# Antibody loop replacements against a Lachnospiraceae UPF0175 protein

The surface this antibody covers is a helical patch near the N-terminus of the target, a UPF0175 family protein from Lachnospiraceae, together with an adjoining loop. It mixes aromatic and aliphatic side chains with a few polar and charged ones. The binder is an Fv, made of one heavy and one light variable domain. All structures and changes in binding described here are computational predictions, and none has been observed in an experiment.

Target sequence: MSSKNIDIKISEDLVPYLYILKGGETVSDKLTLSAVVGLFTTKVITLEKAAELTGKSIWDFIDILKVYGIPWGEYEEDDMDMDDVFLSKLGEIMDEKN

Starting Fv: VH: QVQLQESGPGLVKPSETLSLTCTVSGGSVSSEYSSSGWIRQPPGKGLEWIGSIDDSGSTSYNPSLKSRVTISVDTSKNQFSLKMNSMTAADTAVYYCARTGVVYDPDGIPLILGFLGYWGQGTLVTVSS VL: QSALTQPPSVSGAPGQRVAISCTGSSAKIGPPIIVHWYQQLPRTAPKLLIYGNDKRPSGVPDRFSGSQSGTSASLVITGLQPEDEADYFCQSYEPSTKITVFGTGTKVTVL

Backbone model:
Amino acid sequence: MSSKNIDIKISEDLVPYLYILKGGETVSDKLTLSAVVGLFTTKVITLEKAAELTGKSIWDFIDILKVYGIPWGEYEEDDMDMDDVFLSKLGEIMDEKN
Amino acid sequence: QVQLQESGPGLVKPSETLSLTCTVSGGSVSSEYSSSGWIRQPPGKGLEWIGSIDDSGSTSYNPSLKSRVTISVDTSKNQFSLKMNSMTAADTAVYYCARTGVVYDPDGIPLILGFLGYWGQGTLVTVSS
Amino acid sequence: QSALTQPPSVSGAPGQRVAISCTGSSAKIGPPIIVHWYQQLPRTAPKLLIYGNDKRPSGVPDRFSGSQSGTSASLVITGLQPEDEADYFCQSYEPSTKITVFGTGTKVTVL
């Protein structure tokens, strides 16, 4: 079943930038994607959680990060669990794309 | 389906006030996220936005013209109007009324605004003594 | 009084490709991130040609295409035809001020 939606207010000045953002079809989707990418890049959430929160497969989310020019595979000393999961999933993605 | 038609005098004397009216048919003069406005084009020259009025009655004007322009709506006649004071020969132009469209996303949120989807045919206004 | 900058004219032979740029011209008119395009045939009112950078209204042939990259927008006409000889204007809209800005206009000549 779907999760609950909440109503929020955003500046109308943001909408043109959300429109040109690659990914998502609705303002809501684009805003969610932007927020999740921000949480990922600031290391609040893992790659797997980011994919889950956007409703995407992990490799679909990786494709979006590629379009945005955002690194996802660079190892950091406090990212050990994410790095292990990422490398395993990257291997699956590379085999599938052969 | 929305159609716009300008009406008003084609000749205005210097220093007098231009008064033009745009009659809207096939739809309401007021619509959410749409603005009704005026654009002019001097002969052989480009388009100059004069100003617009939105569904709340809020106006926006070209800063270079703001001091002498008033745009208003008469919902009972389904019309909006332009008044421009202190006309000079430099104000000779074709005057268009126009209206913006809006594109909504699948959730009904306004996504693309401000494009001029509906234009009148234009009316030439000559400023001459 | 501010306007987006367009080349004054471009020309091409029938069947060729022409491109028209649209760029910001002042600090008060920021770079256009969403641009709309109008075609004005001789002695007629402008008509909407492209909206939202790259979307075509019904009835506009697919040889007209738009794009936006960085701080500029572009209109491309492929397979140029004699009836494409017209003036073309870009336009931007600022939601916060509700101000509309037109480009300087480009005359397309078919040789």
């Amino acid at each position: 079943m779907s999760s609950k939606n909440i109503d929020i207010k955003i500046s109308e000045d943001l909408v043109p930038y959300l429109y040109i953002l690659k990914g998502g079809e609705t303002v809501s989707d684009k805003l969610t994607l932007s927020a999740v990418v921000g949480l990922f890049t600031t290391k609040v959430i893992t790659l797997e959680k980011a994919a889950e929160l956007t409703g995407k497969s992990i490799w679909d989310f990786i494709d979006i990060l590629k379009v945005y020019g955002i690194p996802w595979g660079e190892y950091e000393e406090d990212d050990m669990d994410m790095d292990d999961v990422f490398l395993s999933k990257l291997g699956e993605i590379m085999d599938e794309k052969n | 389906q929305v159609q716009l038609q300008e009406s008003g005098p084609g000749l205005v004397k210097p220093s007098e006030t231009l008064s033009l009216t745009c009659t809207v048919s096939g739809g309401s003069v007021s619509s959410e996220y749409s603005s009704s406005g005026w654009i002019r084009q001097p002969p052989g020259k480009g388009l100059e936005w004069i100003g617009s009025i939105d569904d709340s009655g809020s106006t926006s004007y070209n800063p270079s013209l703001k001091s002498r322009v008033t745009i208003s709506v008469d919902t009972s006649k389904n019309q909006f109007s332009l008044k421009m004071n202190s006309m000079t020969a430099a104000d000779t132009a074709v005057y268009y009324c126009a209206r913006t469209g809006v594109v909504y996303d699948p959730d009904g949120i306004p996504l693309i605004l401000g494009f001029l989807g509906y234009w009148g045919q234009g009316t030439l206004v000559t400023v001459s003594s | 009084q501010s306007a987006l900058t367009q080349p004054p004219s471009v020309s091409g032979a029938p069947g060729q490709r022409v491109a028209i740029s649209c760029t910001g011209s002042s600090a008060k008119i920021g770079p256009p991130i969403i641009v709309h395009w109008y075609q004005q045939l001789p002695r007629t009112a402008p008509k909407l040609l492209i909206y939202g950078n790259d979307k075509r209204p019904s009835g506009v042939p697919d040889r007209f295409s738009g794009s936006q990259s960085g701080t500029s927008a572009s209109l491309v006409i492929t397979g140029l035809q004699p009836e494409d000889e017209a003036d073309y204007f870009c336009q931007s809209y600022e939601p916060s001020t509700k101000i509309t800005v037109f480009g300087t206009g480009t005359k397309v000549t078919v040789l």

Numbering runs sequentially along each chain and follows no antibody numbering scheme. Binder residues are labelled heavy or light.

In the starting model, heavy Asp105, Pro106 and Asp107 of CDR-H3 gather around target Thr26, and heavy Asp105 hydrogen bonds to the backbone of target Val27. Heavy Ile109 rests on that valine, while heavy Leu111 and Ile112 lie against target Tyr19. Light Ile33, Ile34 and Pro95 between them cover target Pro16, Tyr17, Tyr19 and Ile20. Light Gly52 and Lys55 hydrogen bond to target Tyr19, and light Glu94 sits near the like charge of target Asp13.

Each mutant is made from, and compared with, the best design so far, which I call the working design.

## Heavy Ile112→Pro

With heavy Ile112→Pro in CDR-H3, the mutant scores above the starting design. The isoleucine lies against target Tyr19, whereas the proline only grazes target Glu12, Val15 and Pro16. The larger changes are nearby: heavy Leu113 now settles on target Pro16 and Tyr19, and light Ile34 trades target Tyr19 for Tyr17. The hydrogen bonds from light Gly52 and Lys55 to target Tyr19 disappear.

Proline restricts the backbone, so it probably helps by shaping the loop to present the neighbouring leucine to a hydrophobic surface. This mutant becomes the working design.

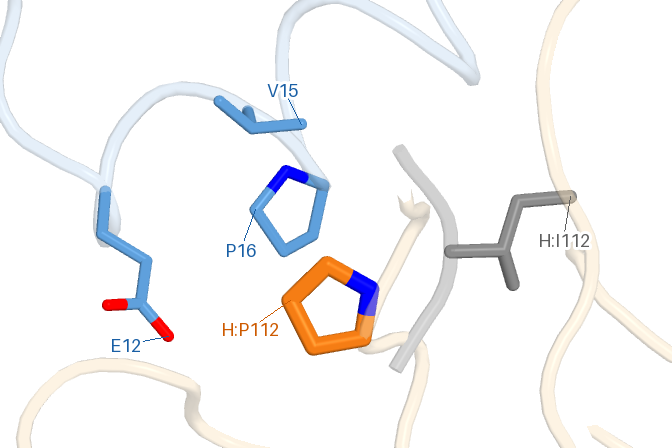
Heavy Ile112→Pro near target Glu12, Val15 and Pro16, with the old binder laid onto the new pose, the old side chain gray, the new one orange and target residues blue. Each close-up shows one of several predicted models, with close polar atoms joined by dashes; the text follows the consensus of the predictions, so the two can differ.

## Light Pro95→Ser

Light Pro95→Ser makes the Fv less likely to bind, by the model. In the working design, this CDR-L3 proline nestles against target Asp13, Pro16 and Tyr17. Serine gives up that packing and makes a hydrogen bond to the backbone of target Asp13.

The new bond apparently cannot repay the loss of a nonpolar ring fitted against a proline and a tyrosine, and the loop may also become more flexible. Light Pro95 stays.

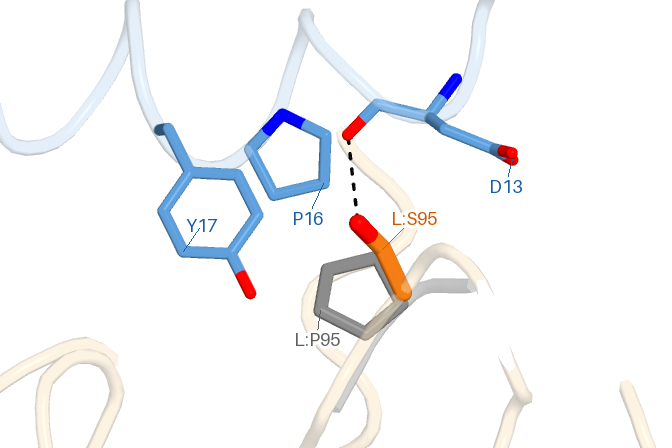
Light Pro95→Ser with target Asp13, Pro16 and Tyr17.

## Light Tyr51→Phe

The framework replacement light Tyr51→Phe scores about level with the working design. Neither ring keeps up a contact with the target. Removing the hydroxyl therefore takes away no steady interaction across the interface, which fits the result. The tyrosine is retained.

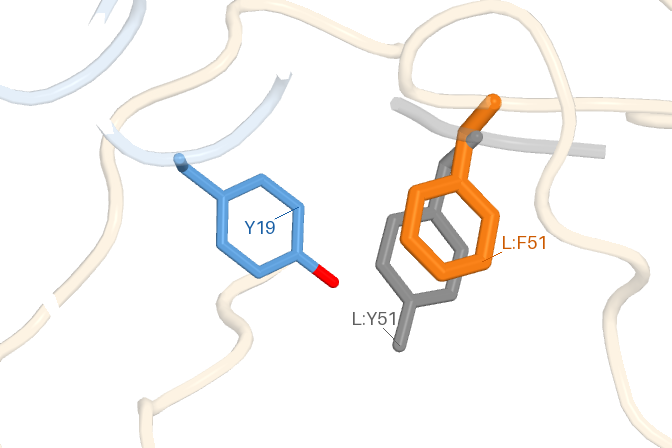
Light Tyr51→Phe, shown with target Tyr19.

## Heavy Pro106→Tyr

Heavy Pro106→Tyr is expected to give a weaker binder. The CDR-H3 proline sits against target Thr26, but the much larger tyrosine only brushes target Glu25 and Thr26. Elsewhere, heavy Asp107 gains a hydrogen bond to target Thr26, heavy Pro112 closes on target Val15, and light Ile33 meets target Ile20. Light Ile33 and Ile34 both lose their hold on target Tyr17.

A compact, rigid residue seems to suit this spot beside the target loop, and the light-chain changes suggest that the disturbance spreads across the interface. The working design keeps its proline.

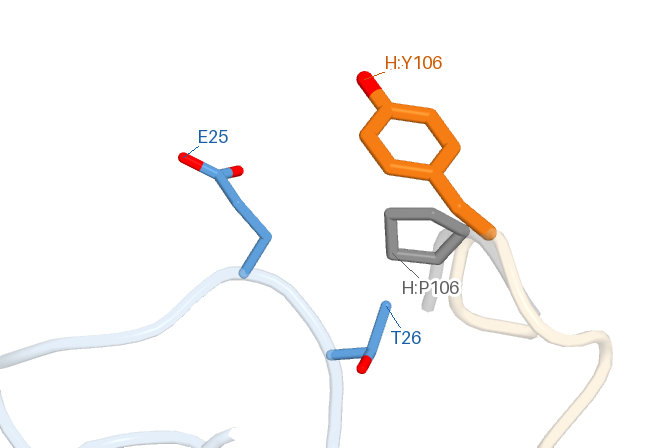
Heavy Pro106→Tyr beside target Glu25 and Thr26.

## Light Ser96→Ala

Predicted binding hardly moves with light Ser96→Ala. This CDR-L3 position has only a glancing contact with target Asp13, both before and after the replacement. The serine hydroxyl appears to contribute little, and the alanine is not carried forward.

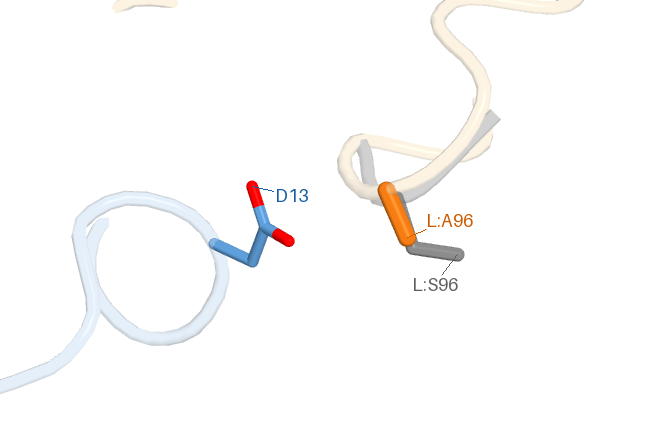
Light Ser96→Ala next to target Asp13.

## Light Ser96→Asn

The light Ser96→Asn mutant is about as likely to bind as the working design, by the model. Asparagine is longer than serine and makes fuller contact with target Asp13. Simply touching more of a charged residue at the edge of the patch seems to be worth little, so serine remains.

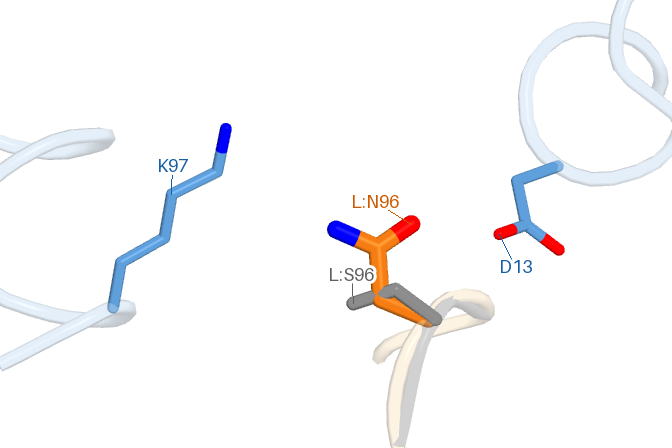
Light Ser96→Asn with target Asp13 and Lys97, the old binder laid onto the new pose.

## Light Lys55→Val

Light Lys55→Val, in CDR-L2, scores much the same as the working design. By this stage the lysine leans on target Tyr19 without its original hydrogen bond, and the shorter valine scarcely reaches the ring. Losing both the contact and the positive charge has no clear cost, which suggests that this side chain carries little of the interface. The replacement is not adopted.

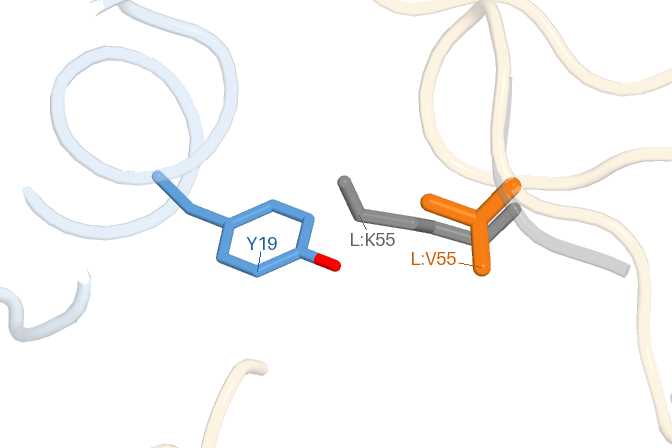
Light Lys55→Val beside target Tyr19.

## Light Lys55→Arg

Putting in light Lys55→Arg leaves the expected binding strength essentially unchanged. Arginine preserves the packing against target Tyr19 and adds a hydrogen bond to it.

Taken with the valine, this shows that neither less nor more contact from this position shifts the prediction. An exposed hydrogen bond may gain little because it displaces similar bonds to water. Light Lys55 stays.

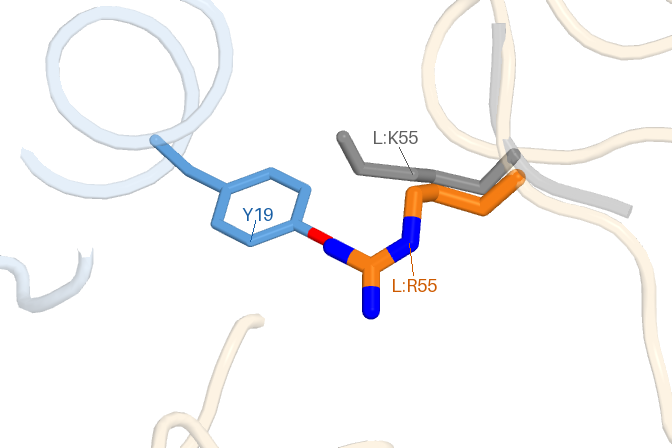
Light Lys55→Arg beside target Tyr19.

## Heavy Leu111→Val

Heavy Leu111→Val is expected to make the Fv a stronger binder. The CDR-H3 leucine contacts target Tyr19, while the smaller valine fits against both target Val15 and Tyr19. Heavy Val103 also comes onto target Tyr19, and heavy Asp105 gains close contact with target Tyr19 and Val27. Heavy Ile109 lets go of target Val27.

A likely explanation is that the shorter, beta-branched side chain stays hydrophobic while allowing the rest of the loop to sit closer around the tyrosine. The replacement is kept, so the working design now carries heavy Val111 and Pro112.

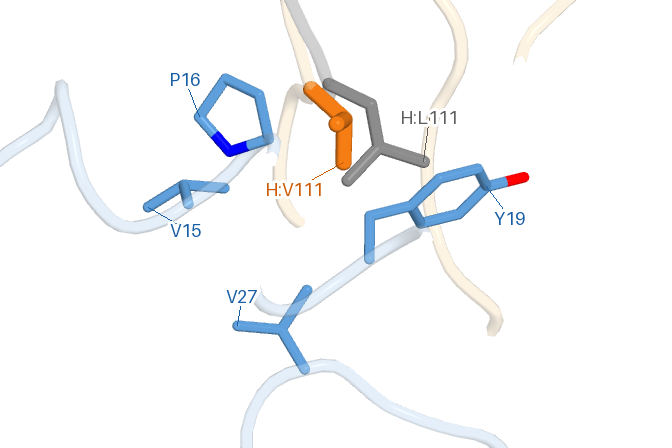
Heavy Leu111→Val among target Val15, Pro16, Tyr19 and Val27.

## Light Ser96→Pro

Against the updated working design, light Ser96→Pro scores neither clearly above nor below. Proline presses on target Asp13, which serine only skims. Target Tyr17 gains a hydrogen bond from the backbone of light Pro95 but loses one from light Glu94, and heavy Asp105 slips off target Tyr19. These gains and losses may cancel, or may all be minor. Serine is retained.

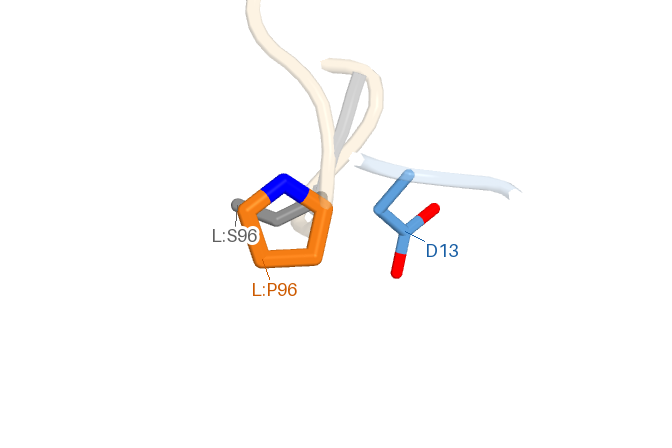
Light Ser96→Pro next to target Asp13.

## Heavy Ser56→Arg

Heavy Ser56→Arg is, by the model, about as likely to bind as the working design. The CDR-H2 serine has no lasting contact with the target, whereas arginine reaches far enough to form a salt bridge with target Glu12.

The charges are complementary, but a peripheral ion pair has to pay for shedding water and restraining a long side chain, which could explain the lack of benefit. The arginine is left out.

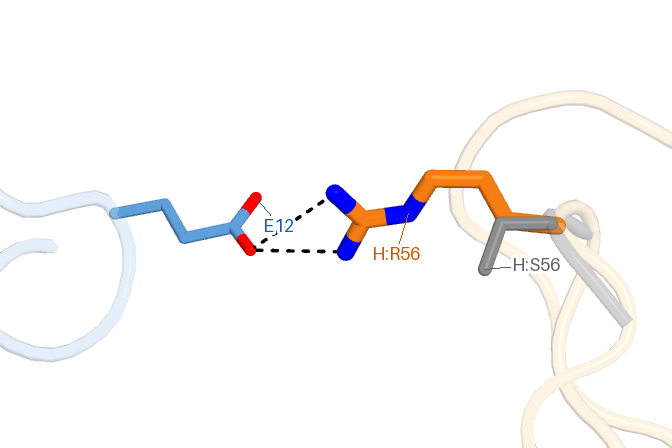
Heavy Ser56→Arg with target Glu12.

## Light Ile33→Pro

The expected affinity holds roughly steady with light Ile33→Pro. Both residues lie against target Tyr17 from CDR-L1. Either seems to provide enough nonpolar surface for the aromatic ring, and the added backbone constraint brings no evident advantage here. The working design keeps isoleucine.

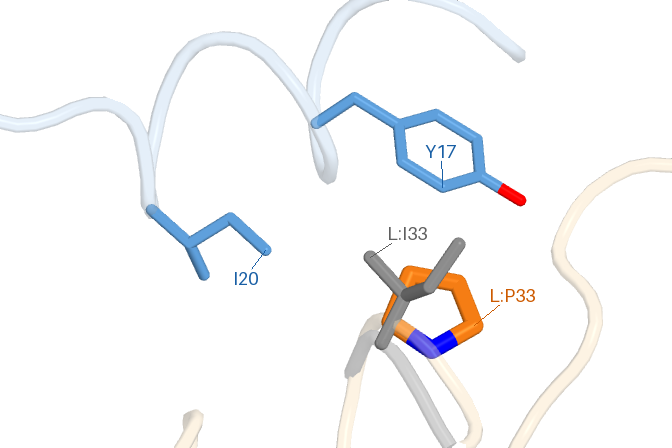
Light Ile33→Pro with target Tyr17 and Ile20.

## Heavy Asp105→His

Heavy Asp105→His scores far below the working design. The CDR-H3 aspartate fits against target Tyr19, Thr26 and Val27 and hydrogen bonds to the backbone of that valine. Histidine touches the same residues but lacks the bond. Heavy Asp107 takes up a hydrogen bond to the same target residue's backbone, and heavy Ile109 returns to target Val27, yet these do not rescue the mutant.

Because the packing partners are preserved, the loss points to the aspartate's chemistry. A small carboxylate is well suited to accepting a hydrogen bond from a backbone NH, and it probably anchors the loop from this exact position. Histidine changes size and charge as well, so the bond may not be the whole explanation. Heavy Asp105 stays.

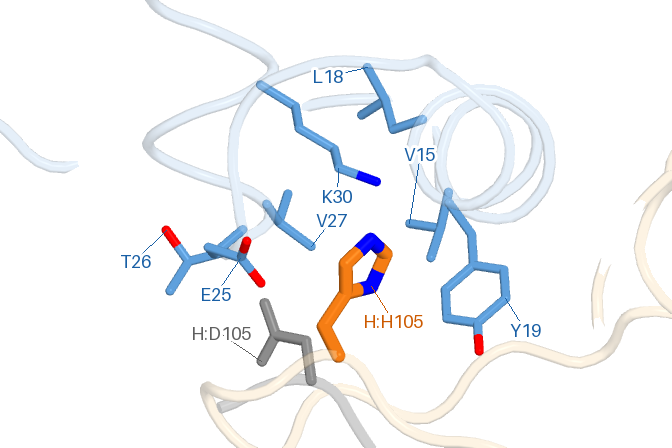
Heavy Asp105→His with target Val15, Leu18, Tyr19, Glu25, Thr26, Val27 and Lys30.

## Light Ser96→Thr

With light Ser96→Thr, the model finds binding about equally likely. Threonine keeps the hydroxyl and adds a methyl group, but like serine it only just reaches target Asp13. The interface gains nothing evident, and the working design is unchanged.

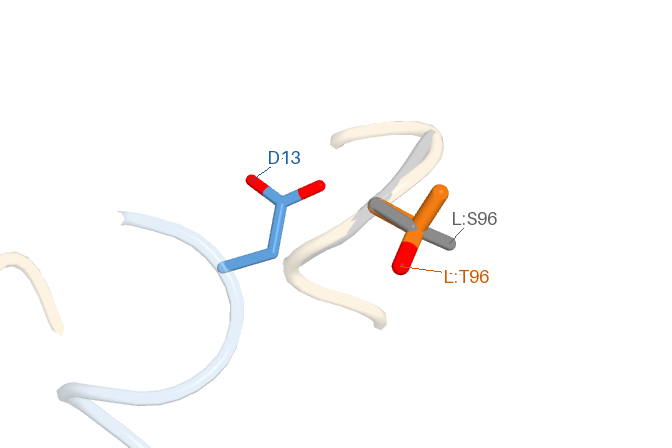
Light Ser96→Thr next to target Asp13.

## Heavy Val103→Pro

Heavy Val103→Pro is expected to bind about as strongly as the working design. The CDR-H3 valine rests on target Tyr19, and proline reduces this to a faint touch. That contact, which arrived with heavy Leu111→Val, may therefore be only a small part of the earlier improvement, unless proline compensates by stiffening the loop. Heavy Val103 is retained.

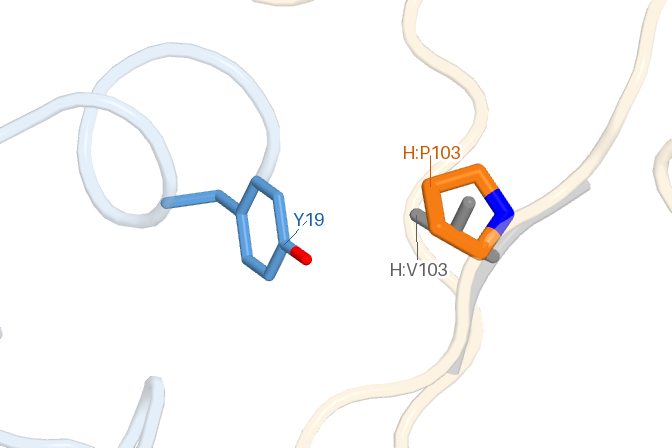
Heavy Val103→Pro beside target Tyr19.

## Light Asn53→Gly

Removing a CDR-L2 side chain with light Asn53→Gly gives a mutant that scores on a par with the working design. Asparagine has a marginal contact with target Ile20, and glycine has no steady contact at all. There seems to be little to lose here, and the replacement is not carried forward.

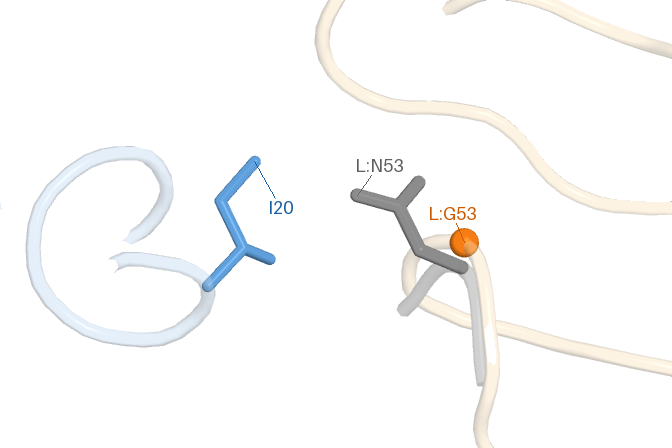
Light Asn53→Gly, shown with target Ile20.

## Light Gly52→Asn

By the model, light Gly52→Asn lowers the likelihood of binding. The CDR-L2 glycine just skims target Ile20, and asparagine makes only tenuous contact with target Tyr19 and Ile20. Light Lys55 comes away from target Tyr19, while heavy Ile109 regains target Val27.

The lost lysine contact is an unconvincing cause, since light Lys55→Val largely gave it up without penalty in an earlier working design. The contacts do not really explain this result, though the loop may need glycine's small size or backbone freedom. Light Gly52 stays.

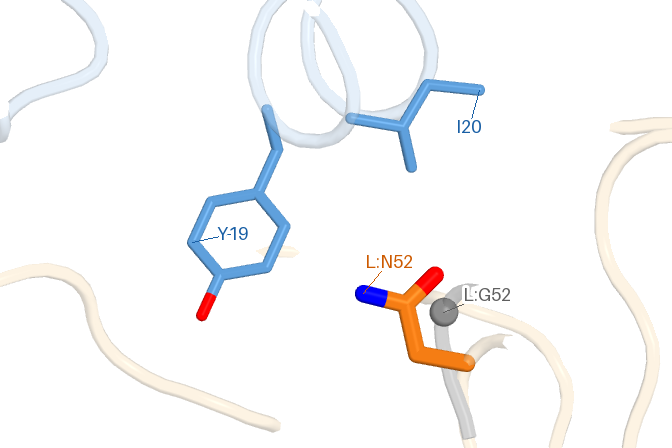
Light Gly52→Asn near target Tyr19 and Ile20.

## Light Ser96→Ala with heavy Val111 in place

Tested on the current working design, light Ser96→Ala again scores about the same. Alanine and serine each make only slight contact with target Asp13, so the change in CDR-H3 does not appear to have given this position a new role. Serine remains.

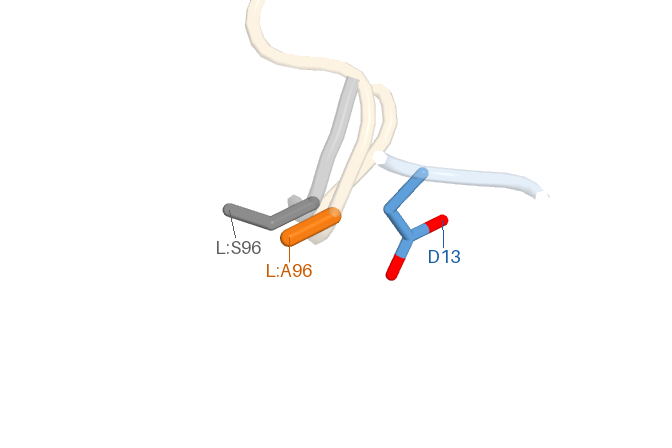
Light Ser96→Ala with target Asp13.

## The resulting design

The best design overall carries heavy Ile112→Pro and heavy Leu111→Val, with the light chain unchanged. It scores far above the starting Fv, although the model is only moderately confident in its interface.

Final Fv: VH: QVQLQESGPGLVKPSETLSLTCTVSGGSVSSEYSSSGWIRQPPGKGLEWIGSIDDSGSTSYNPSLKSRVTISVDTSKNQFSLKMNSMTAADTAVYYCARTGVVYDPDGIPVPLGFLGYWGQGTLVTVSS VL: QSALTQPPSVSGAPGQRVAISCTGSSAKIGPPIIVHWYQQLPRTAPKLLIYGNDKRPSGVPDRFSGSQSGTSASLVITGLQPEDEADYFCQSYEPSTKITVFGTGTKVTVL

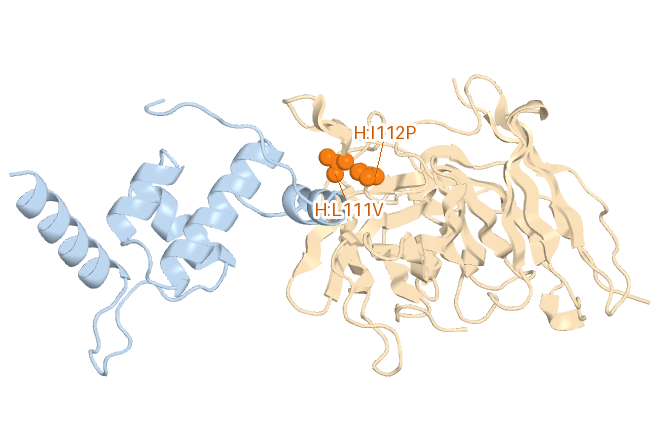
The whole final complex, with the target pale blue, the binder pale orange and the side chains that differ from the start shown as orange spheres.

## What this target wants from a binder

The predictions favor a close, nonpolar fit over target Val15, Pro16, Tyr17 and Tyr19. In CDR-H3, that means a compact valine at heavy 111 and a proline at heavy 112, which appears to position heavy Leu113 on target Pro16 and Tyr19. On the light chain, Pro95 and Ile34 cover target Pro16 and Tyr17, and either isoleucine or proline serves at light 33.

Around target Thr26 and Val27, the predictions favor aspartate at heavy 105, with its hydrogen bond to the target backbone, and proline at heavy 106. They also favor keeping glycine at light 52. The final model includes a salt bridge from light Asp54 to target Lys22 and a hydrogen bond from light Glu94 to target Tyr17, but neither binder residue is tested by replacement.

The replacements to avoid are histidine at heavy 105 above all, followed by a bulky tyrosine at heavy 106, serine at light 95 and asparagine at light 52. Light 51, 53, 55 and 96 and heavy 56 and 103 tolerate the residues tried, and extra polar contacts from light 55 or heavy 56 bring no predicted gain. The improvements in predicted binding come from reshaping CDR-H3 against the hydrophobic patch while leaving its aspartate anchor in place.